Reshaping a nanobody against a Kocuria IclR family regulator

The starting design was a 112-residue nanobody that sat against a largely helical surface of its target, an IclR family transcriptional regulator from Kocuria. All structures and outcomes here were computed, not measured, and residues are numbered sequentially along each chain.

Target: MQNQDLERKPAYSLQSVDNVLRLLQMLRDSGGVRLKDVAQELGVAPSTAHRLLSMLVYRGFAVQDDSRRYLAGPGLGVSVPETGSHSRLRALVQPYLELLSERTHETTNLMVRVGTTVRFLSSVEGAGLLKVGDRRGAVLPAAATSAGKILLSYLSEEDLVRLYRTSSARTVGEYLDEADFRSFVRSLAMIRSVGLAFNREEAERGVSAVACAVRDPQGRALAALSVSVPAQRGAVIEDPSVVRALREVCREIEGEIAAELESGEPRRDGR

Starting nanobody: EVQLVESGGGLVQAGGSLRLSCVASGITFSRPMLAWYRQPPGNERDWVATILFSEQYYADSVKGRFTVSRDNAKNTLYLQMNSLEPEDTATYYCWDDSKKIWGQGTLVTVSS

Backbone model:
Amino acid sequence: MQNQDLERKPAYSLQSVDNVLRLLQMLRDSGGVRLKDVAQELGVAPSTAHRLLSMLVYRGFAVQDDSRRYLAGPGLGVSVPETGSHSRLRALVQPYLELLSERTHETTNLMVRVGTTVRFLSSVEGAGLLKVGDRRGAVLPAAATSAGKILLSYLSEEDLVRLYRTSSARTVGEYLDEADFRSFVRSLAMIRSVGLAFNREEAERGVSAVACAVRDPQGRALAALSVSVPAQRGAVIEDPSVVRALREVCREIEGEIAAELESGEPRRDGR
Amino acid sequence: EVQLVESGGGLVQAGGSLRLSCVASGITFSRPMLAWYRQPPGNERDWVATILFSEQYYADSVKGRFTVSRDNAKNTLYLQMNSLEPEDTATYYCWDDSKKIWGQGTLVTVSS
């Protein structure tokens, strides 16, 4: 279902701003764009498309790769090309997602938080005809997803203020007013202590989910695993055996992460 | 309209005990997760305890002194509060996580 607000153009719009916003949407929704395609899609001269892309690169919303494509940059806070650390995390977690999907018969997901959003790194579709589909690469609001809620619960209140109470939050449409913010923070305190978060059709109509975090030995949340179901089977995410299986899988992954770190094999910077 | 109604609050001396109840009208409590929160005078509402299925979770400030439980036949959530301290003075609220609803609250005052 498409956003209703995108169907109504403001009465007094600025064409150059609209072009930049449309270009940001293209970067968000694809694996990369070329200058020619941007010019064609926006209906502008190639020189205009180049200037728009150059400003996005300058401000960190886009990056250019070696093949003259423009990708979403870190400033955009959405799907980016897979990094080495996300690739290794997905590879480590994938067998556990498959095991969890087999045990629950439902779709399981590996998700990471980027700003006020969550990104699906991997999904394993459940059995049967009615199921939650594969959402690898999708981006959803963190505050409305079970994975986002559990990941946000490990942040300090100061970090949550920066994400949800600033002019930047208003710009991305994620601002929470005082009452909503305090209500959200209260729910996160319980979620952190319990170690689980639920989402009952809050992010997407017809979808419910439960999620648990995967943390490093210092207690920092690296990712979340979720079990997602069609709302018609919402009782599944409330089943103690499903919740137990999810928790067990997350704990096992945490053990493997801890063991990898003890081996002294850092994958980022040299030692 | 669904309502949660807390009761059992009152004035008690430090070291005393109270048992709070929260009864749902119009619906059955959600099975997975029910909670107690409290709002001290002039402060924000803080999480106190949660029951998830049969598992109980507590804020550090109340651990060992409070016990959360439920009776599904009576559609009631309980909070047994022992060894009360003046810092426990607050309005106590129950929360149904599945329905996203609060009760109206019950005041507990612990005198020194």

The nanobody's Met33, Trp47, Thr50 and Trp95 gathered around the target's Met190, in a greasy patch that included Val194 and Phe198. Its Phe53 rested on the target's Pro240 and Val243. Around the rim, the nanobody's Glu44, Tyr57 and Asp97 met the target's Arg182, Arg247 and Arg200, respectively. Each mutant was compared with the working design, the best one so far.

The first mutant changed proline 32 to asparagine, methionine 33 to phenylalanine and serine 98 to aspartate, and was predicted to bind far less avidly than the start. Asn32 and Phe33 kept their predecessors' partners. Asp98 formed a salt bridge with the target's Arg200 but also sat near the target's Glu238, where repulsion may have offset the attraction.

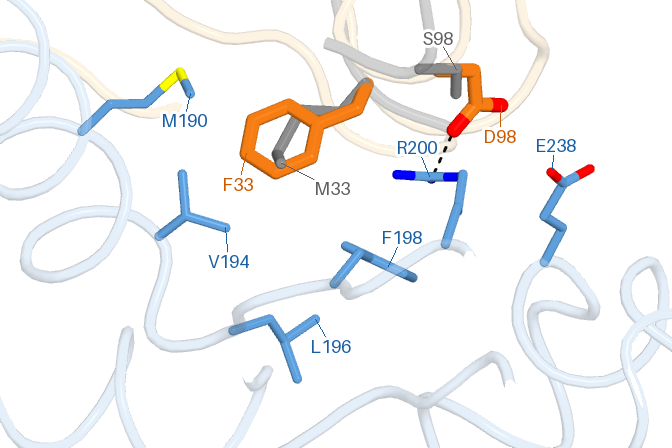
Methionine 33 to phenylalanine and serine 98 to aspartate near the target's Met190, Phe198, Arg200 and Glu238, with old side chains gray, new ones orange and target residues blue. These views use one predicted model apiece and draw its polar contacts as dashes; the discussion ignores those that don't recur across predictions.

Following proline 32 to valine and serine 98 to methionine, the modelled complex was more stable. Val32 kept the contact with the target's Glu238 and added Phe198. Met98 lay against Phe198, Arg200 and Glu238, hydrogen bonding to Arg200 through its backbone. Covering the aromatic ring with nonpolar side chains apparently outweighed the loss of the nanobody's Asp97 salt bridge. This became the working design.

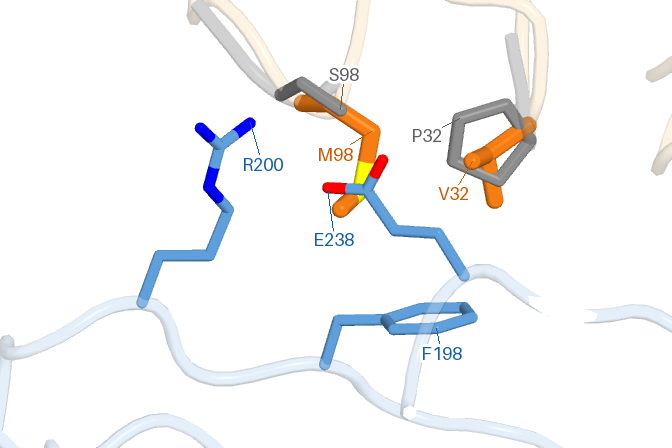
Serine 98 to methionine and proline 32 to valine, with the target's Phe198, Arg200 and Glu238.

The model suggested that methionine 33 to tryptophan with phenylalanine 53 to tyrosine greatly loosened binding. Trp33 reached the target's Leu196, and Tyr53 hydrogen bonded to the backbone of its Glu238. However, the nanobody's Thr50 and Asp97 both lost Met190, so the bulkier rings may have pushed their neighbors off the patch.

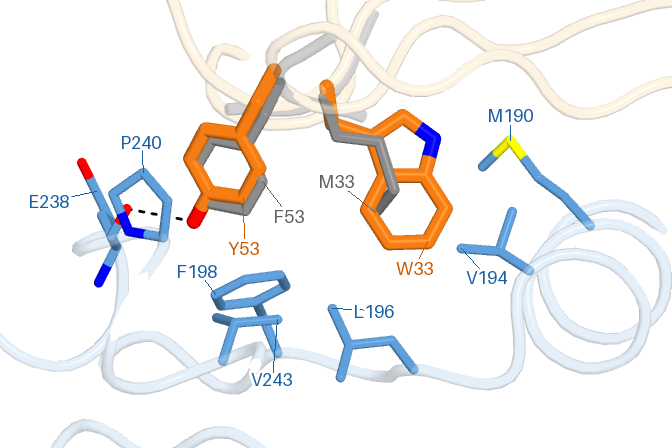
Phenylalanine 53 to tyrosine and methionine 33 to tryptophan, with the target's Met190, Leu196, Phe198 and Glu238.

A variant with threonine 50 to arginine, tyrosine 58 to phenylalanine and aspartate 97 to glutamate bound far less favorably in the calculations. It had no reliable placement on the target. Thr50 had fitted against the target's Met190 and Val194, an awkward spot for a long, charged arginine, though the other mutations could have contributed.

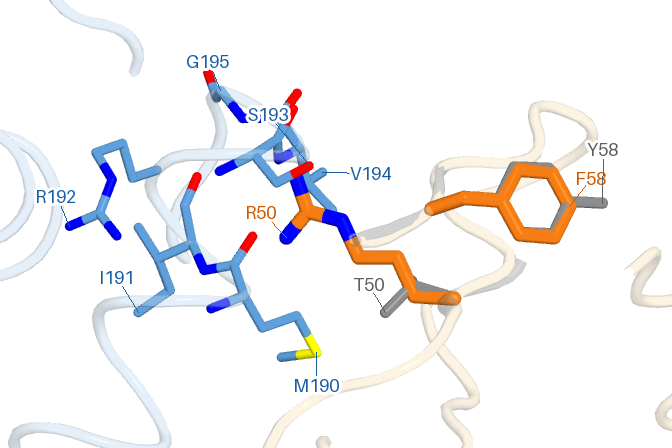
Threonine 50 to arginine and tyrosine 58 to phenylalanine, laid onto the earlier pose near the target's Met190, Ser193 and Val194.

Tyrosine 57 to glutamine was classed as reducing predicted affinity. Gln57 still touched the target's Val194 but lacked the tyrosine's hydrogen bond to Arg247, and the nanobody's Met98 lost its backbone bond to Arg200. Glutamine seemed to occupy the space while offering less in return.

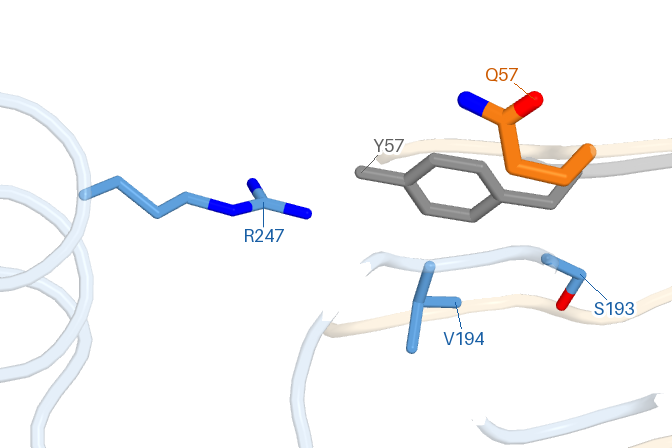
Tyrosine 57 to glutamine, with the target's Ser193, Val194 and Arg247.

The mutant combining glutamine 56 to threonine, aspartate 97 to histidine and methionine 98 to serine was expected to bind less avidly. Position 56 made no lasting contact either way, and His97 lay on the target's Phe198 instead of Met190. Ser98 hydrogen bonded to Glu238 but gave up methionine's broad packing, while the nanobody's Val32 also lost Phe198. Thinner nonpolar cover was a plausible cause.

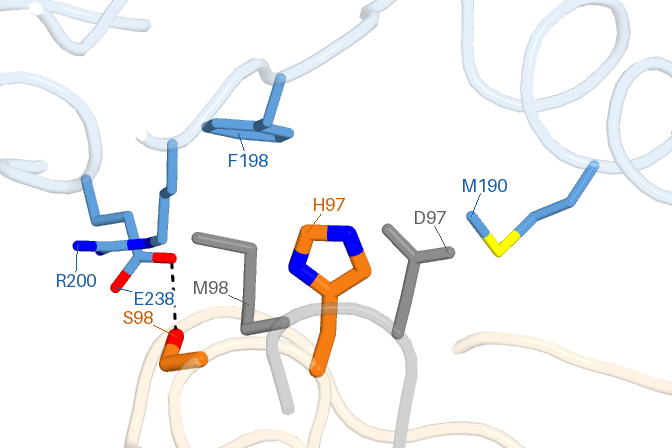
Methionine 98 to serine and aspartate 97 to histidine, with the target's Met190, Phe198, Arg200 and Glu238.

After aspartate 97 to asparagine and lysine 99 to arginine, the computed complex was about as stable as before. Asn97 only grazed the target's Met190 and Phe198, and Arg99 hardly reached Arg200. With its salt bridge already gone, the charge at 97 seemed dispensable. The working design stayed unchanged.

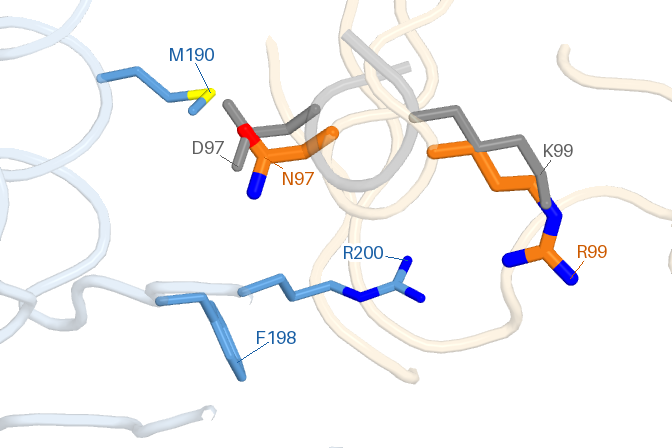
Aspartate 97 to asparagine and lysine 99 to arginine, with the target's Met190, Phe198 and Arg200.

In the modelled complex, tyrosine 57 to glycine tightened binding. The hydrogen bond to the target's Arg247 disappeared, and Gly57 merely brushed Ser193 and Val194. Elsewhere, the nanobody's Arg31 gained Pro240, its Met33 reached Ile191 and its Glu44 paired with Arg186. Removing the side chain altogether may have let the nanobody settle in a way that glutamine had not allowed. Gly57 joined the working design.

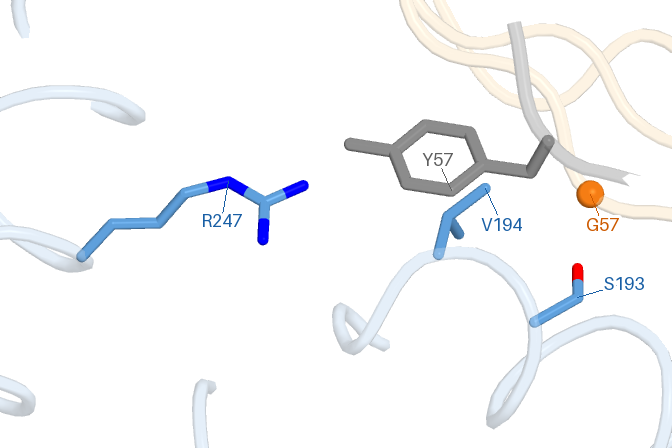
Tyrosine 57 to glycine, with the target's Ser193, Val194 and Arg247.

The variant carrying glycine 57 to glutamine and aspartate 97 to methionine bound much less favorably in the model. No dependable pose emerged. Glutamine had already fared poorly at 57, but crowding of the target's Met190 by the new methionine was also possible.

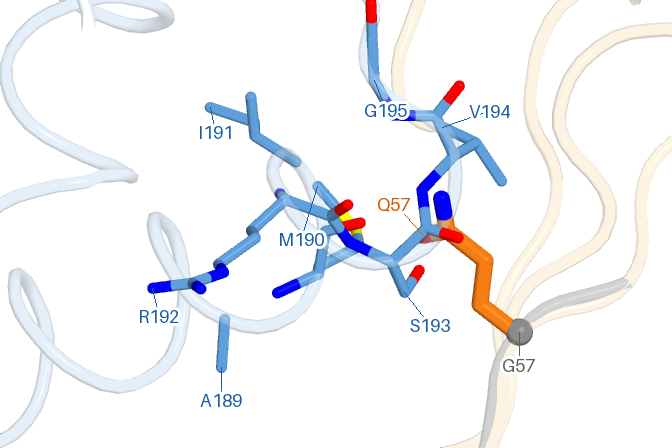
Glycine 57 to glutamine, laid onto the earlier pose near the target's Ser193 and Val194.

Phenylalanine 53 to histidine, aspartate 97 to asparagine and lysine 99 to arginine together sharply reduced predicted affinity. His53 kept the target's Pro240 and Val243 and added a hydrogen bond to the Glu238 backbone, but the nanobody's Arg31 lost Pro240 and its Met33 lost Ile191. The other two mutations had been neutral before Gly57 arrived, which cast suspicion on histidine in this setting without isolating it.

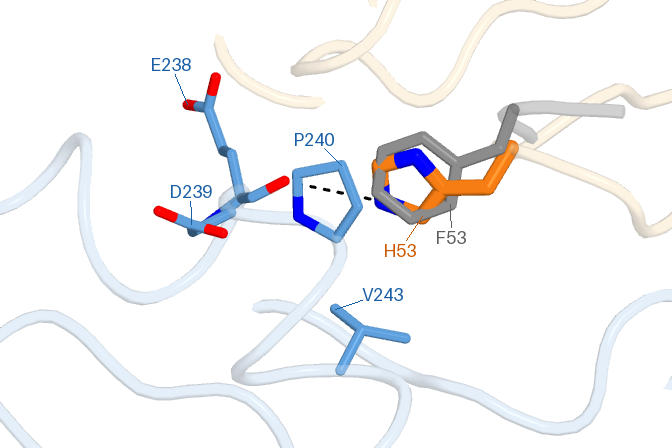
Phenylalanine 53 to histidine, with the target's Glu238, Pro240 and Val243.

A mutant with serine 30 to asparagine, arginine 31 to asparagine and alanine 35 to lysine was predicted to bind far less avidly. Its position on the target was uncertain. Arg31 had rested on the target's Pro240 and little Ala35 on Met190, so forcing a charged lysine into the greasy center was a likely problem.

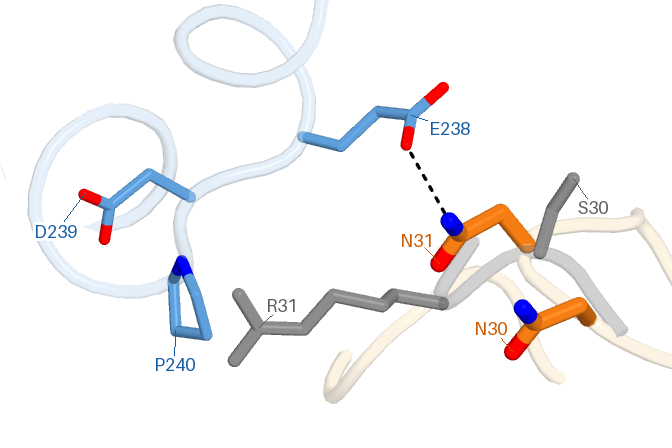
Arginine 31 to asparagine and serine 30 to asparagine, with the target's Glu238, Asp239 and Pro240.

Following valine 32 to phenylalanine, leucine 52 to isoleucine and glutamate 55 to methionine, the modelled complex was much less stable. Phe32 found no new partners, Ile52 kept the target's Val194 but lost Leu196 and Phe198, and Met55 traded a salt bridge with Arg247 for packing on it and Leu196. The nanobody's Met33 also came away from Met190 and Ile191, perhaps displaced by the large ring next door.

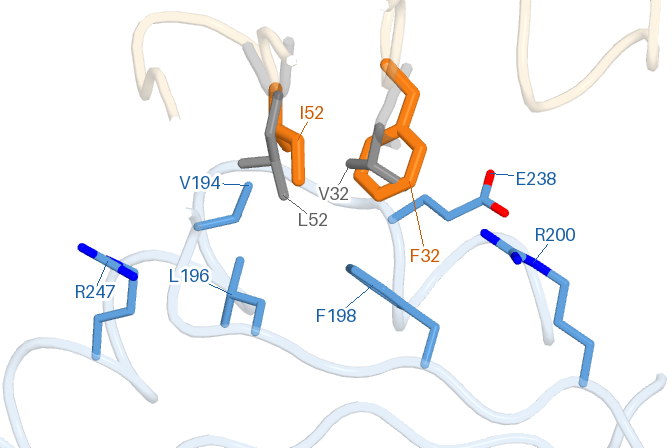
Leucine 52 to isoleucine and valine 32 to phenylalanine, with the target's Val194, Leu196, Phe198 and Glu238.

The model indicated that phenylalanine 53 to leucine loosened binding. The pose shifted, and Leu53 left the target's Pro240 and Val243 for glancing contacts around Leu196, Phe198 and Ile237. The nanobody's Arg31 lost Pro240 too. A flat ring at 53 appeared to help hold this edge in place.

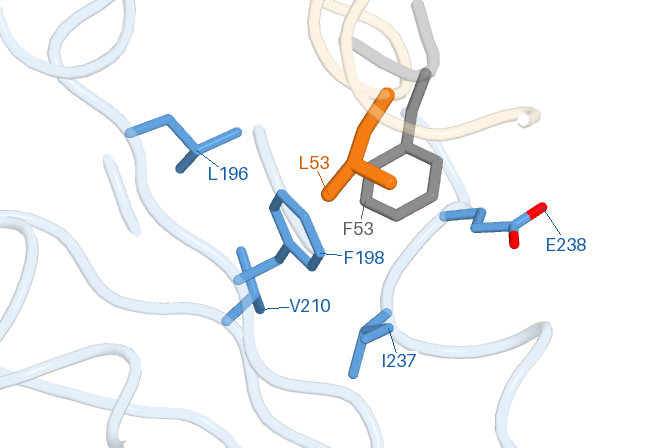
Phenylalanine 53 to leucine, with the old binder laid onto the new pose near the target's Leu196, Phe198 and Ile237.

The variant with leucine 52 to valine, phenylalanine 53 to histidine and glutamate 55 to threonine bound more favorably in the calculations. Val52 kept only the target's Val194, where Thr55 also settled in place of the Arg247 salt bridge. His53 retained Pro240 and Val243 and hydrogen bonded to the Glu238 backbone, and the nanobody's Arg31 now packed against Glu238 as well. Histidine had made the same contacts in an unsuccessful mutant, so its value probably depended on context, perhaps on these smaller neighbors. All three mutations entered the working design.

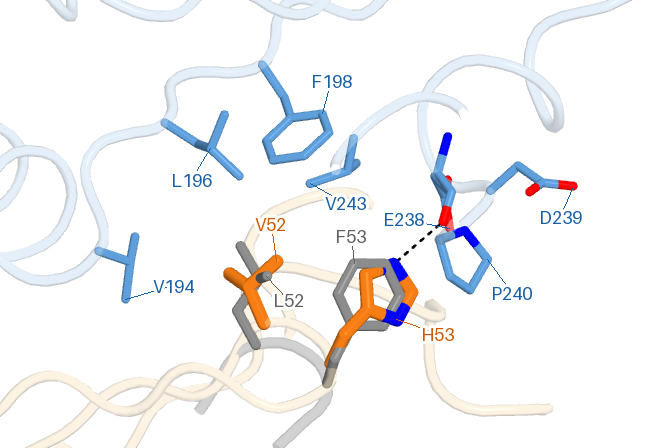
Phenylalanine 53 to histidine and leucine 52 to valine, with the target's Val194, Glu238, Pro240 and Val243.

Tyrosine 58 to leucine was classed as neutral for predicted affinity and was not kept. Both side chains only skimmed the target's Ser193, suggesting that this position contributed little.

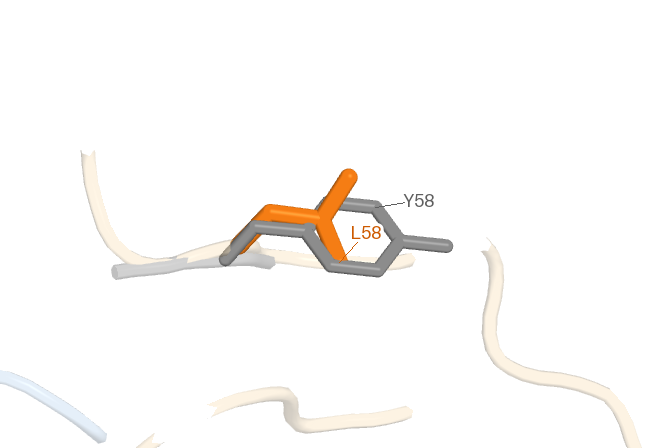
Tyrosine 58 to leucine, with no target residue close enough to be drawn.

The mutant with valine 52 to phenylalanine, methionine 98 to aspartate and lysine 99 to tyrosine was expected to bind far less avidly. Phe52 reached the target's Leu196, Phe198 and Val243, while Tyr99 found no steady partner. Asp98 again formed a salt bridge with Arg200, but gave up Phe198 and Glu238. The nanobody's Val32 lost Phe198 and its Arg31 lost Pro240, so the new contacts seemed to come at the expense of better ones.

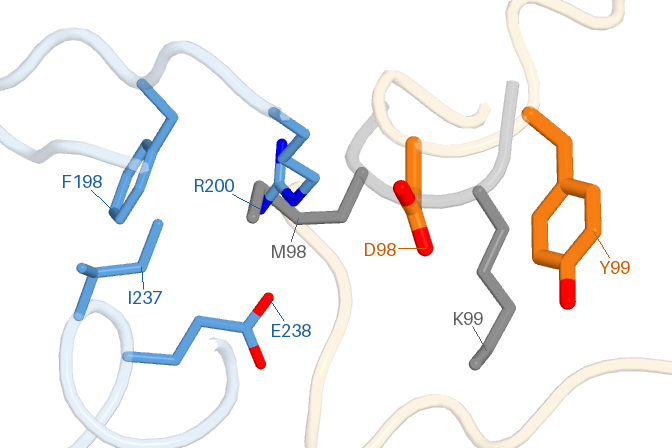
Methionine 98 to aspartate and lysine 99 to tyrosine, with the target's Phe198, Arg200 and Glu238.

After arginine 31 to glutamate, glycine 57 to tyrosine and methionine 98 to serine, the computed complex was far less stable. Glu31 lost hold of the target's Glu238 and Pro240, plausibly repelled by that acidic stretch. Tyr57 regained Arg247 and Ser98 hydrogen bonded to Arg200 and Glu238, but these bonds evidently did not make up for the lost packing.

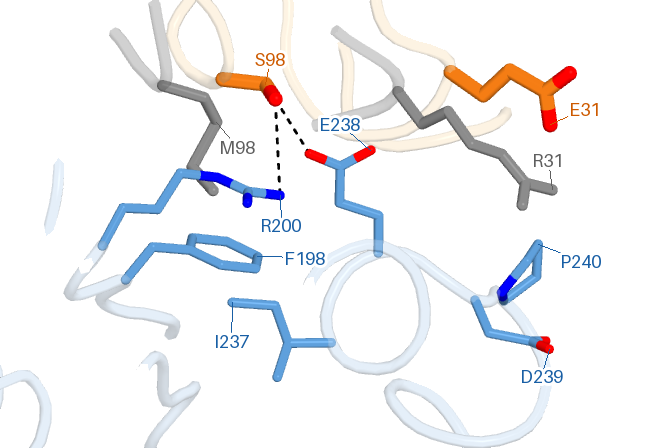
Methionine 98 to serine and arginine 31 to glutamate, with the target's Phe198, Arg200, Glu238 and Pro240.

The best design overall carried Val32, Val52, His53, Thr55, Gly57 and Met98. It was predicted to bind far better than the start, with a confidently modelled interface.

Final nanobody: EVQLVESGGGLVQAGGSLRLSCVASGITFSRVMLAWYRQPPGNERDWVATIVHSTQGYADSVKGRFTVSRDNAKNTLYLQMNSLEPEDTATYYCWDDMKKIWGQGTLVTVSS

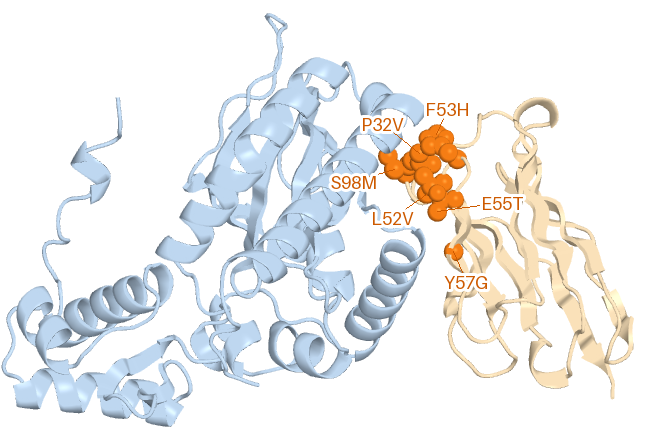
The whole final complex, with the target pale blue, the nanobody pale orange and side chains that differ from the start as orange spheres.

The predictions favored close, uncrowded cover of the target's Met190, Val194 and Phe198. That meant flexible methionines at nanobody positions 33 and 98, compact side chains at 32, 35, 50, 52 and 55, and glycine at 57. The target's Glu238 and Pro240 were best met by Arg31 and a ring at 53, with histidine succeeding alongside Val52 and Thr55. The nanobody's Trp47 lay on Met190, and its Glu44 paired with Arg182 and Arg186.

The predictions disfavored mutants with large aromatics at 32, 33 or 52, long positive side chains at 35 or 50, or acids at 31 or 98, though all of these came with other mutations. Leucine at 53 and glutamine at 57 were each unfavorable alone. Polar bonds to the target's Arg200 and Arg247 could be given up, and a snug fit over the nonpolar patch appeared to matter more.